The target is a DUF3795 domain-containing protein from Chloroflexota.

Target sequence: MSVQTDGAKFVAPCGLYCGACPVFKASGDTALAQKLAQTLGIPPEQVNCLGCRAEKGHIKIMGEPVCPTYQCCIEQRGLQFCYQCEDFPCLKLAPCADKAQTLPHNTKVYNLVLLQKLGVEKWLDRAQQSWRQYFRSKKERGGDELIL

Starting antibody Fv, with each chain numbered sequentially: VH: DVQLQESGPSLVKPSQTLSLTCSVTGDSITNNYWSWIRKFPGNRLEYMGYVSLKGRTVYNPSLKSRISITRDTSKNQYYLDLNSVTTEDTATYYCANRAGSYWGQGTLVTVSA VL: DIVLTQSPATLSVTPGNSVSLSCRASQSVLHAVHWYQQKSHESPRLLIKYADTLESGIPSRFSGSGSGTDFTLSINSVETEDFGMYFCQQLYNPISTFGGGTKLEIK

In silico complex, binder last:
């Protein structure tokens, strides 16, 4: 229970889970940081993240601009998660096909709805699986069931 | 910079309606959640309620149907009406954003005969 | 209703010493706690947001910690300008609540 409460800080306001993010994991893994730097086309010293809450929305891998979703939810509106916002779901959370095979951003609204229904602690129990489900599952033609 | 300023009467008689205005400058009132908060003698703070981005309101249940928060987006103002006041409603009234980063100066409202 | 209990009610300190102020919630509020300072005849001043994040423009001698039900505001090397009232606020619920306050006074 207490470990789950501490992990809540790594659930971003937008519904992404930092603990499953390769950039977050790279903060303590030089080899992973080097590999991701090659893939991302950026210096290895920029491949790190302590989570957007700890970094106050600054995005190091993009040269430290402030994330608009963090700024809106946390700084402007004083909320914990975007599902608490009356505008939810909004355009900042909208799915986009661009880079969808390599980035998890299309999962945000689904994650936020689950967070609202389950609460943070129960959602954390499945957060790692949700990341795997997005990137590795398949759909059969004519059906909605996800197959791992 | 965002600034908030309360205005309204400093003295209200029991059973009347306390009406206050918060004037917001430096941002559109439609971009935030705007609160009314009061501080009683003895330093107790009470969150009264808020008006949302779309003009919806949520009120402290302790105030029930006595409270009304409204807004006028063309004037960039929001309002507090507190009905049927008693001397127990004597307090300093503040407007503030929900995040707590912007507060008005506060206005003391005394309820007495 | 989520009740926030602040302790101690009054804390006397000699400038230069460090202090910790406590805020306990009646149920978990995750990290949704703000800390304010309020001096006589002034509006509340936001010091710490979301348990541990220092507000812009606030001196680094202020820090916050905690999650769930137990929260702490720490002031390292208290200065004479620091005494006044300190309040915690939970923002977990749509209608927030405040603690009863801690008065920090010069010894």
């Amino acid at each position: 229970m207490s470990v789950q409460t501490d992990g809540a800080k790594f659930v971003a306001p937008c519904g992404l889970y930092c603990g499953a993010c390769p950039v977050f994991k790279a903060s303590g893994d030089t080899a992973l940081a080097q590999k991701l730097a090659q893939t991302l086309g950026i210096p290895p010293e920029q491949v790190n993240c302590l989570g957007c809450r700890a970094e106050k929305g600054h995005i190091k891998i993009m040269g430290e601009p402030v994330c608009p979703t963090y700024q809106c939810c946390i700084e402007q509106r004083g909320l914990q998660f975007c599902y608490q916002c009356e505008d939810f779901p909004c355009l900042k959370l909208a799915p986009c096909a661009d880079k969808a095979q390599t980035l998890p951003h299309n999962t945000k609204v689904y994650n936020l709805v689950l967070l609202q229904k389950l609460g943070v602690e129960k959602w954390l129990d499945r957060a790692q699986q949700s990341w795997r489900q997005y990137f590795r599952s398949k759909k059969e033609r004519g059906g909605d069931e996800l197959i791992l | 910079d965002v600034q908030l300023q309360e205005s309204g009467p400093s003295l209200v008689k029991p059973s009347q309606t306390l009406s206050l205005t918060c004037s917001v400058t430096g941002d559109s009132i439609t971009n935030n959640y705007w609160s009314w908060i009061r501080k009683f003698p003895g330093n107790r703070l009470e969150y009264m309620g808020y008006v949302s981005l779309k003009g919806r309101t949520v009120y402290n249940p302790s105030l029930k149907s006595r409270i009304s928060i409204t807004r006028d987006t063309s004037k960039n103002q929001y309002y507090l009406d507190l009905n049927s006041v008693t001397t127990e409603d004597t307090a300093t009234y503040y407007c503030a954003n929900r995040a707590g980063s912007y507060w008005g100066q506060g206005t003391l409202v005394t309820v007495s005969a | 209703d989520i009740v926030l209990t602040q302790s101690p009610a009054t804390l006397s300190v000699t400038p230069g010493n460090s202090v910790s102020l406590s805020c306990r919630a009646s149920q978990s509020v995750l990290h949704a706690v703000h800390w304010y300072q309020q001096k006589s005849h002034e509006s509340p001043r936001l010091l710490i947001k979301y348990a541990d994040t220092l507000e812009s423009g606030i001196p680094s001698r202020f820090s916050g910690s905690g999650s769930g039900t137990d929260f702490t505001l720490s002031i390292n090397s208290v200065e004479t300008e620091d005494f006044g009232m300190y309040f915690c606020q939970q923002l977990y619920n749509p209608i927030s609540t405040f603690g009863g306050g801690t008065k920090l006074e010069i010894k």

All structures and outcomes here are computed, and none has been measured in an experiment.

What happens with heavy Tyr33Ile and light Leu30Phe?

Result: The pair is predicted to impair binding. Heavy Tyr33 in CDR-H1 rests against target Arg77 and hydrogen-bonds to the Glu86 backbone, while light Leu30 in CDR-L1 meets target Val120. The variant cannot be placed reliably. Isoleucine lacks tyrosine's ring and hydroxyl, and phenylalanine needs more room than leucine, so either could be responsible.

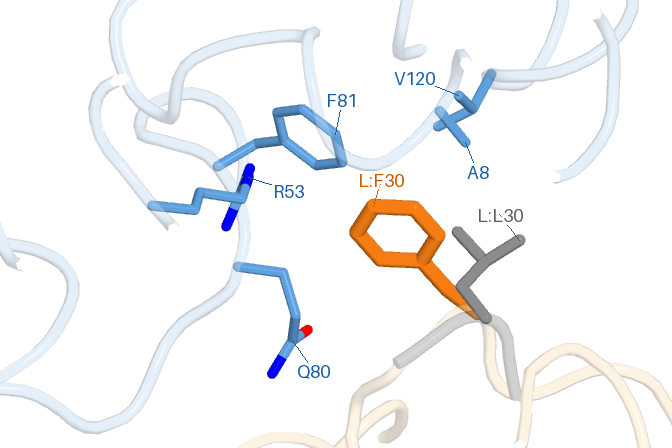
Light Leu30Phe near target Ala8, Arg53 and Val120, with the old side chain gray, the new one orange and target residues blue. Dashes in these pictures mark polar contacts in a single prediction; only those that persist from model to model count as bonds in the text.

How do heavy Leu53Gln and Arg98Asn fare?

Result: Predicted affinity is lower, and the binding mode becomes uncertain. In the incumbent, the best design so far, heavy Leu53 in CDR-H2 lies against target Arg77, and heavy Arg98 in CDR-H3 hydrogen-bonds to the target's Gly78 backbone. The shorter asparagine may not reach that far.

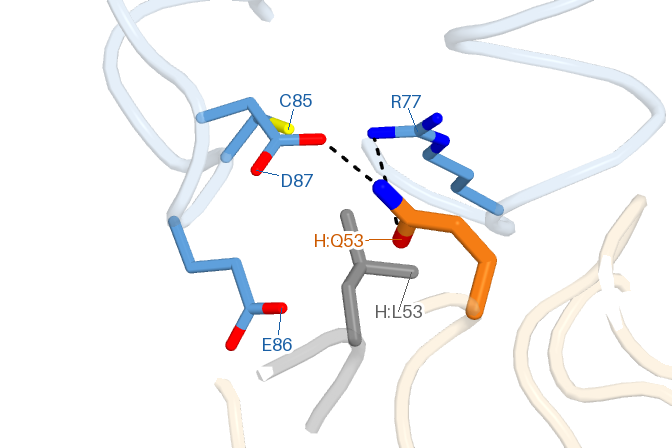
Heavy Leu53Gln beside target Arg77, Glu86 and Asp87.

What if heavy Leu53Gln is paired with light Asp52Glu?

Result: The score is essentially unchanged, so the incumbent stays. Heavy Gln53 adds hydrogen bonds to target Arg77 and Asp87, and light Glu52 in CDR-L2 keeps the salt bridge to target Lys9. Heavy residues 31 to 33 lose their hydrogen bonds, perhaps cancelling the gain. Since glutamine is tolerated here, Arg98Asn is the likelier problem in the previous step.

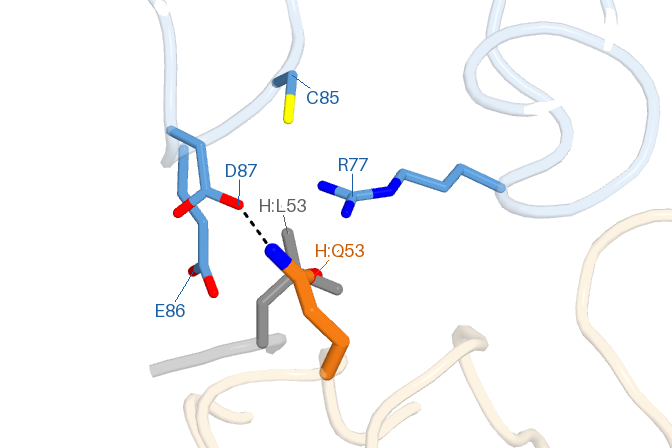
Heavy Leu53Gln with target Arg77, Cys85, Glu86 and Asp87.

What do heavy Asn31Thr and Tyr33Gln do to CDR-H1?

Result: They are computed to be neutral and are not kept. Heavy position 31 gives up its backbone hydrogen bond to target Gln76. Heavy Gln33 stays against target Arg77 and bonds to its backbone instead of that of Glu86. The antibody shifts, and heavy Asn32 also leaves Gln76, suggesting that this contact can be traded for others.

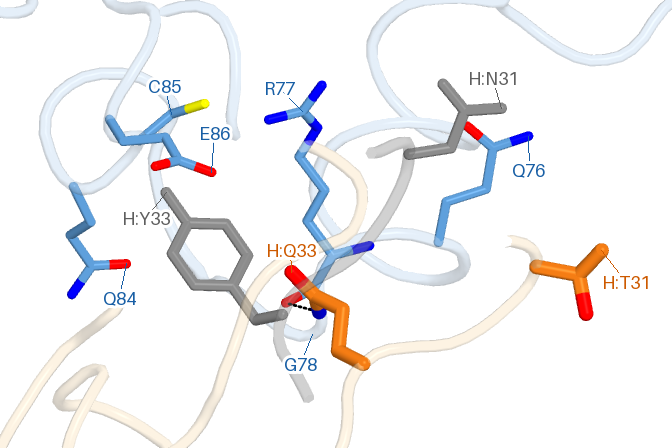
Heavy Tyr33Gln and Asn31Thr near target Gln76, Arg77 and Glu86.

How about heavy Asn32Leu with light Asp52Glu?

Result: This variant is inferior by the score and has no dependable placement. Leucine cannot reproduce heavy Asn32's hydrogen bond to the target's Gln76 backbone. Yet that bond has vanished before without a net cost, and light Glu52 has been tolerated too, so leucine's greasy bulk may be the trouble.

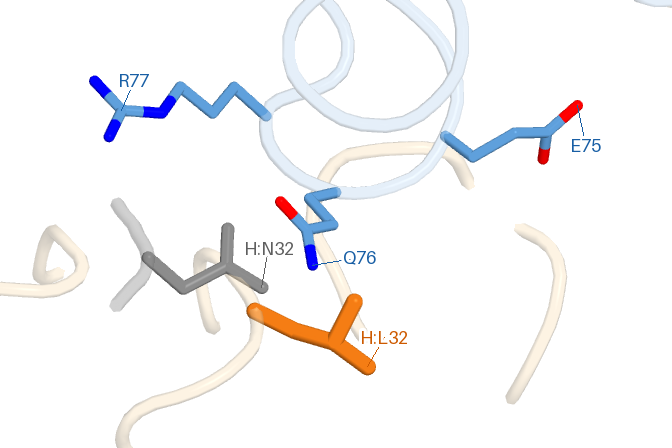
Heavy Asn32Leu beside target Glu75, Gln76 and Arg77.

What follows from heavy Ala99Val and light His31Asp?

Result: The pair is predicted to improve binding and becomes the incumbent. Light His31 in CDR-L1 only grazed target Ala8, Lys9 and Gln80, whereas aspartate forms a salt bridge with target Lys56. Heavy Val99 in CDR-H3, like alanine before it, just brushes the target around Glu75 to Gly78.

The antibody also resettles. Light Tyr50 gains a backbone hydrogen bond to target Lys56, light Leu30 meets target Ala8, and heavy Arg98 bonds to the target's Arg77 backbone, while the CDR-H1 bonds to Gln76 disappear. The new charge pair is a plausible explanation, though neither substitution is tested alone.

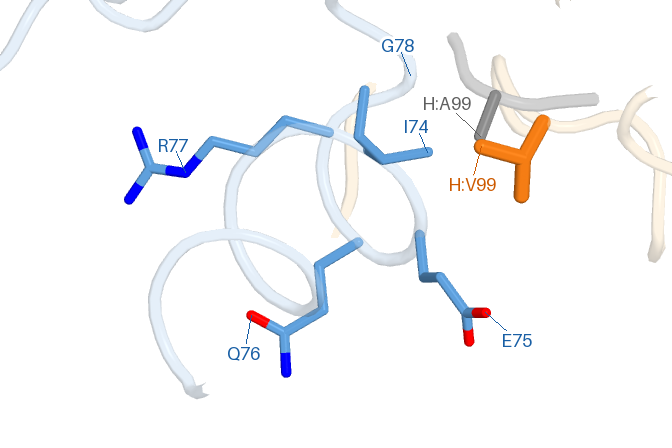
Heavy Ala99Val near target Ile74 through Gly78.

What comes of heavy Lys54Arg and light Tyr92Asp?

Result: Predicted affinity is much lower, with no trustworthy complex. Heavy Lys54 in CDR-H2 lies along target Glu86 and forms a salt bridge with Asp87, and light Tyr92 in CDR-L3 leans on target Gln80. Arginine preserves the charge but changes its shape, while aspartate swaps a broad ring for a small charged group. Their effects cannot be separated.

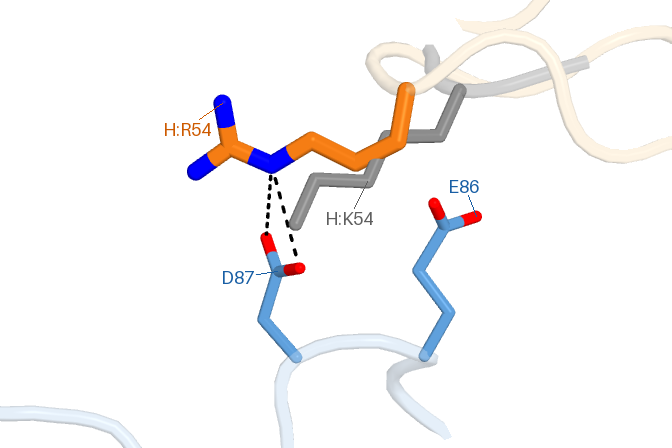
Heavy Lys54Arg facing target Glu86 and Asp87.

Where do heavy Tyr33Lys and light Tyr50Ala lead?

Result: They are computed to be strongly unfavorable, and the model finds no convincing arrangement. Light Tyr50 in CDR-L2 sits against target Ile74 and hydrogen-bonds to its backbone, which alanine's methyl group cannot match. Heavy Lys33 would also put a positive charge beside target Arg77.

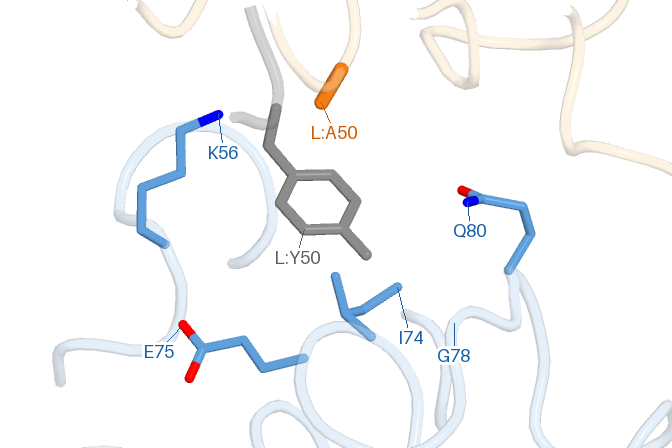
Light Tyr50Ala among target Lys56, Ile74 and Gly78.

What is the effect of heavy Arg56Lys and light Pro94Leu?

Result: The variant is superior by the score, and both substitutions carry forward. Light Pro94 in CDR-L3 hardly reached target Gln84, but leucine settles against it. In CDR-H2, heavy Lys56 makes less contact with target Glu86 than arginine did. The added leucine contact may explain the gain, and close contact from heavy position 56 seems dispensable.

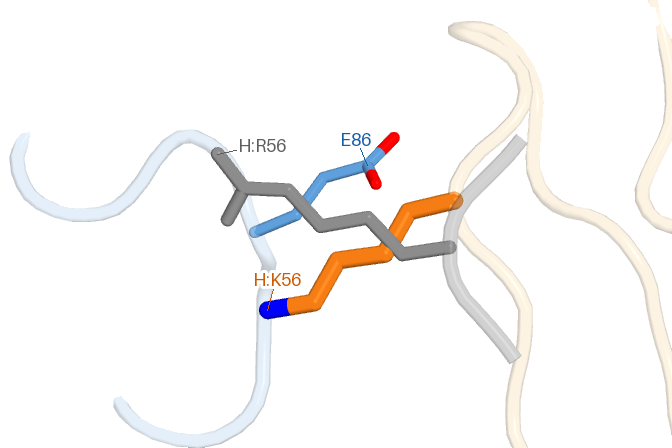
Heavy Arg56Lys near target Glu86.

How does the design respond to heavy Tyr33Phe and light Tyr50Gly?

Result: The pair is predicted to impair binding severely. Heavy Phe33 still rests on target Arg77, but light Gly50 loses tyrosine's contacts with target Ile74 and its backbone bond to Lys56. The salt bridge from light Asp31 goes too, and new hydrogen bonds from light Thr53 and Tyr92 do not compensate. Both steps that remove light Tyr50 are costly, which implicates it, although both also alter heavy Tyr33.

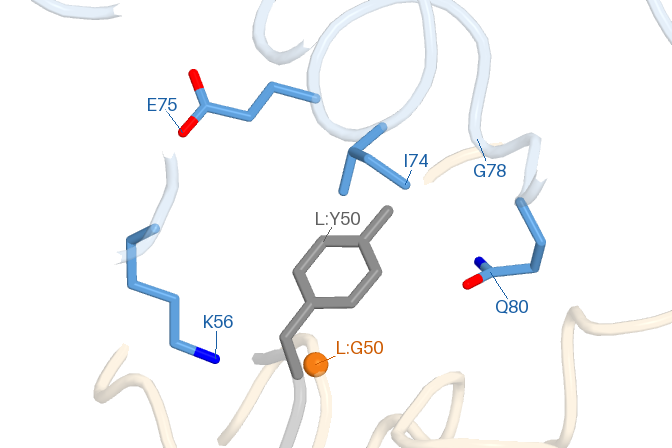
Light Tyr50Gly with target Lys56, Ile74 and Gly78.

What about heavy Asn31Lys and light Leu91His?

Result: The combination is computed to be unfavorable. Heavy Asn31 only skimmed target Gln76, and lysine finds no lasting partner. Light Leu91 in CDR-L3 lightly touched target Gly78 and Gln80, and with histidine its backbone hydrogen-bonds to Gln80. These contacts do not explain the decline.

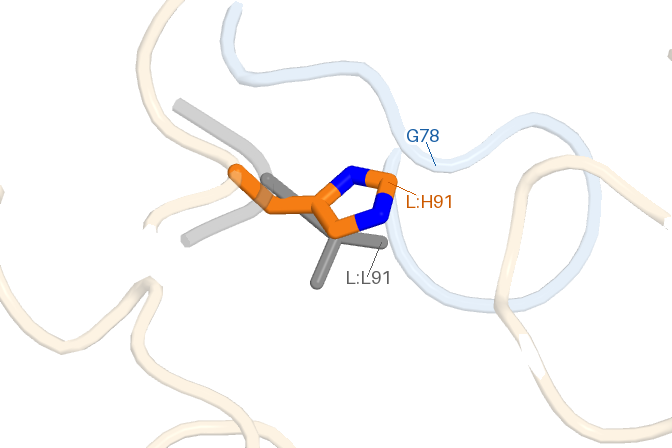
Light Leu91His beside target Gly78.

What happens with light Leu30His and Thr53Glu?

Result: Predicted affinity falls sharply, and the complex is no longer well defined. Light Leu30 nestles against target Ala8 and Arg53, a spot that may suit an aliphatic side chain better than a polar ring. Light Thr53 in CDR-L2 is at the fringe of target Lys56, where glutamate could crowd the nearby acidic light residues 31 and 52.

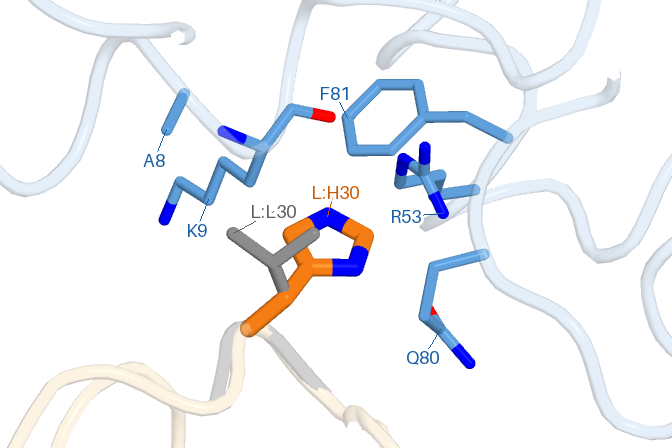
Light Leu30His, overlaid on the incumbent's pose, near target Ala8, Lys9 and Arg53.

How does heavy Leu53Gln fare alongside light Asp52Asn?

Result: Predicted affinity is higher, making this the new incumbent. Heavy Leu53 by now has only glancing contacts, whereas glutamine hydrogen-bonds to target Arg77 and, through its own backbone, to Glu86. Light Asp52, whose partner has become target Lys56, trades its salt bridge for asparagine's hydrogen bond.

A polar amide plausibly suits the charged surroundings of heavy position 53, and target Lys56 may need only light Asp31 to balance its charge. Leu53Gln gave no net gain earlier, so the shifted pose or the accompanying substitution probably matters.

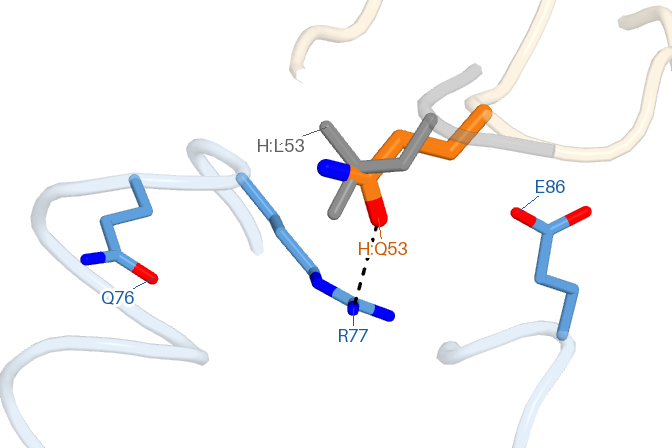
Heavy Leu53Gln near target Gln76, Arg77 and Glu86.

What do heavy Tyr33Trp and Lys56Arg bring?

Result: They are inferior by the score. Heavy Trp33 spreads beyond target Arg77 to Leu79 and Glu86, and heavy Arg56 bonds to the Glu86 backbone. However, heavy Gln53 loses its bond to Glu86, and light Leu30 and Leu94 lose touch with target Lys9 and Gln84, respectively. Extra bulk in one place may unseat the interface elsewhere.

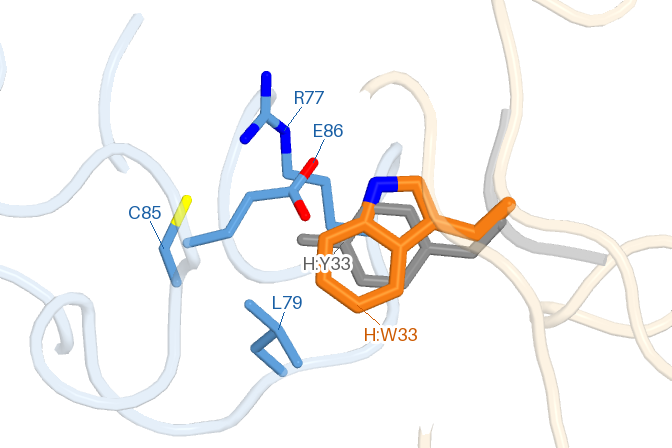
Heavy Tyr33Trp against target Arg77, Leu79 and Glu86.

What is the outcome of heavy Val99Ala and light Asp31Phe?

Result: The pair is predicted to impair binding. Light Phe31 lies against target Lys9, Arg53 and Ala54 but gives up the salt bridge to Lys56. Heavy Ala99 keeps just a faint contact with target Glu75, and light Tyr92 comes away from target Gln80. This fits a preference for charge pairing at light position 31, though losing valine may also count.

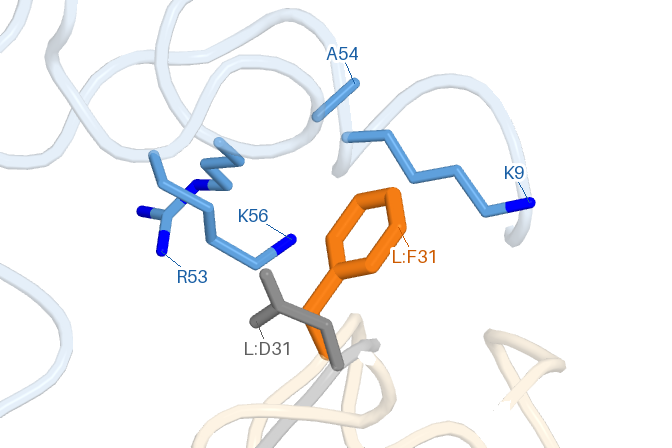
Light Asp31Phe among target Lys9, Arg53, Ala54 and Lys56.

The best design overall comes from step 13 and carries heavy Leu53Gln, Arg56Lys and Ala99Val with light His31Asp, Asp52Asn and Pro94Leu. It is far superior to the start by the score, and its interface is modelled with confidence.

Its sequence is: VH: DVQLQESGPSLVKPSQTLSLTCSVTGDSITNNYWSWIRKFPGNRLEYMGYVSQKGKTVYNPSLKSRISITRDTSKNQYYLDLNSVTTEDTATYYCANRVGSYWGQGTLVTVSA VL: DIVLTQSPATLSVTPGNSVSLSCRASQSVLDAVHWYQQKSHESPRLLIKYANTLESGIPSRFSGSGSGTDFTLSINSVETEDFGMYFCQQLYNLISTFGGGTKLEIK

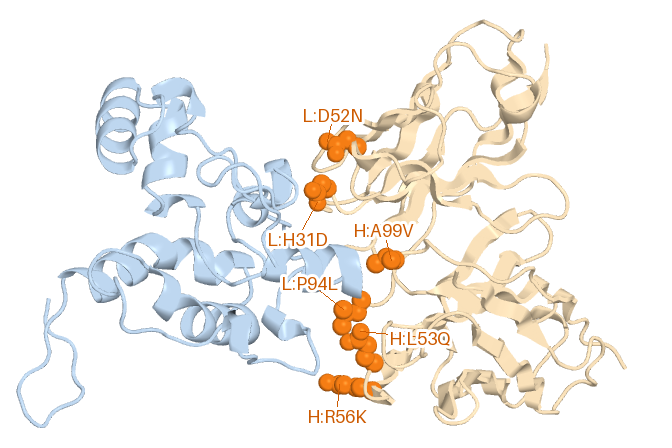
The whole final complex, with the target pale blue, the binder pale orange and side chains that differ from the start as orange spheres.

The predictions favor a binder that meets target Lys56 with an acid at light 31 and a neutral hydrogen-bond partner at light 52. They favor tyrosines at light 50 and 92 against target Ile74 and Gln80, and leucines at light 30 and 94 against the target's Ala8 patch and Gln84. On the heavy chain, Tyr33 and Gln53 engage target Arg77, Arg98 reaches the target backbone at Arg77 and Gly78, and Ser52, Gln53 and Lys54 provide polar and positive partners for the acidic Glu86 and Asp87.

Because substitutions come in pairs, each individual preference is an inference. Still, the predictions argue against shrinking light Tyr50 or heavy Arg98, putting rings at light 30 or 31, placing an acid at light 53 or 92, and adding bulk at heavy 33 and 56 merely to gain contact.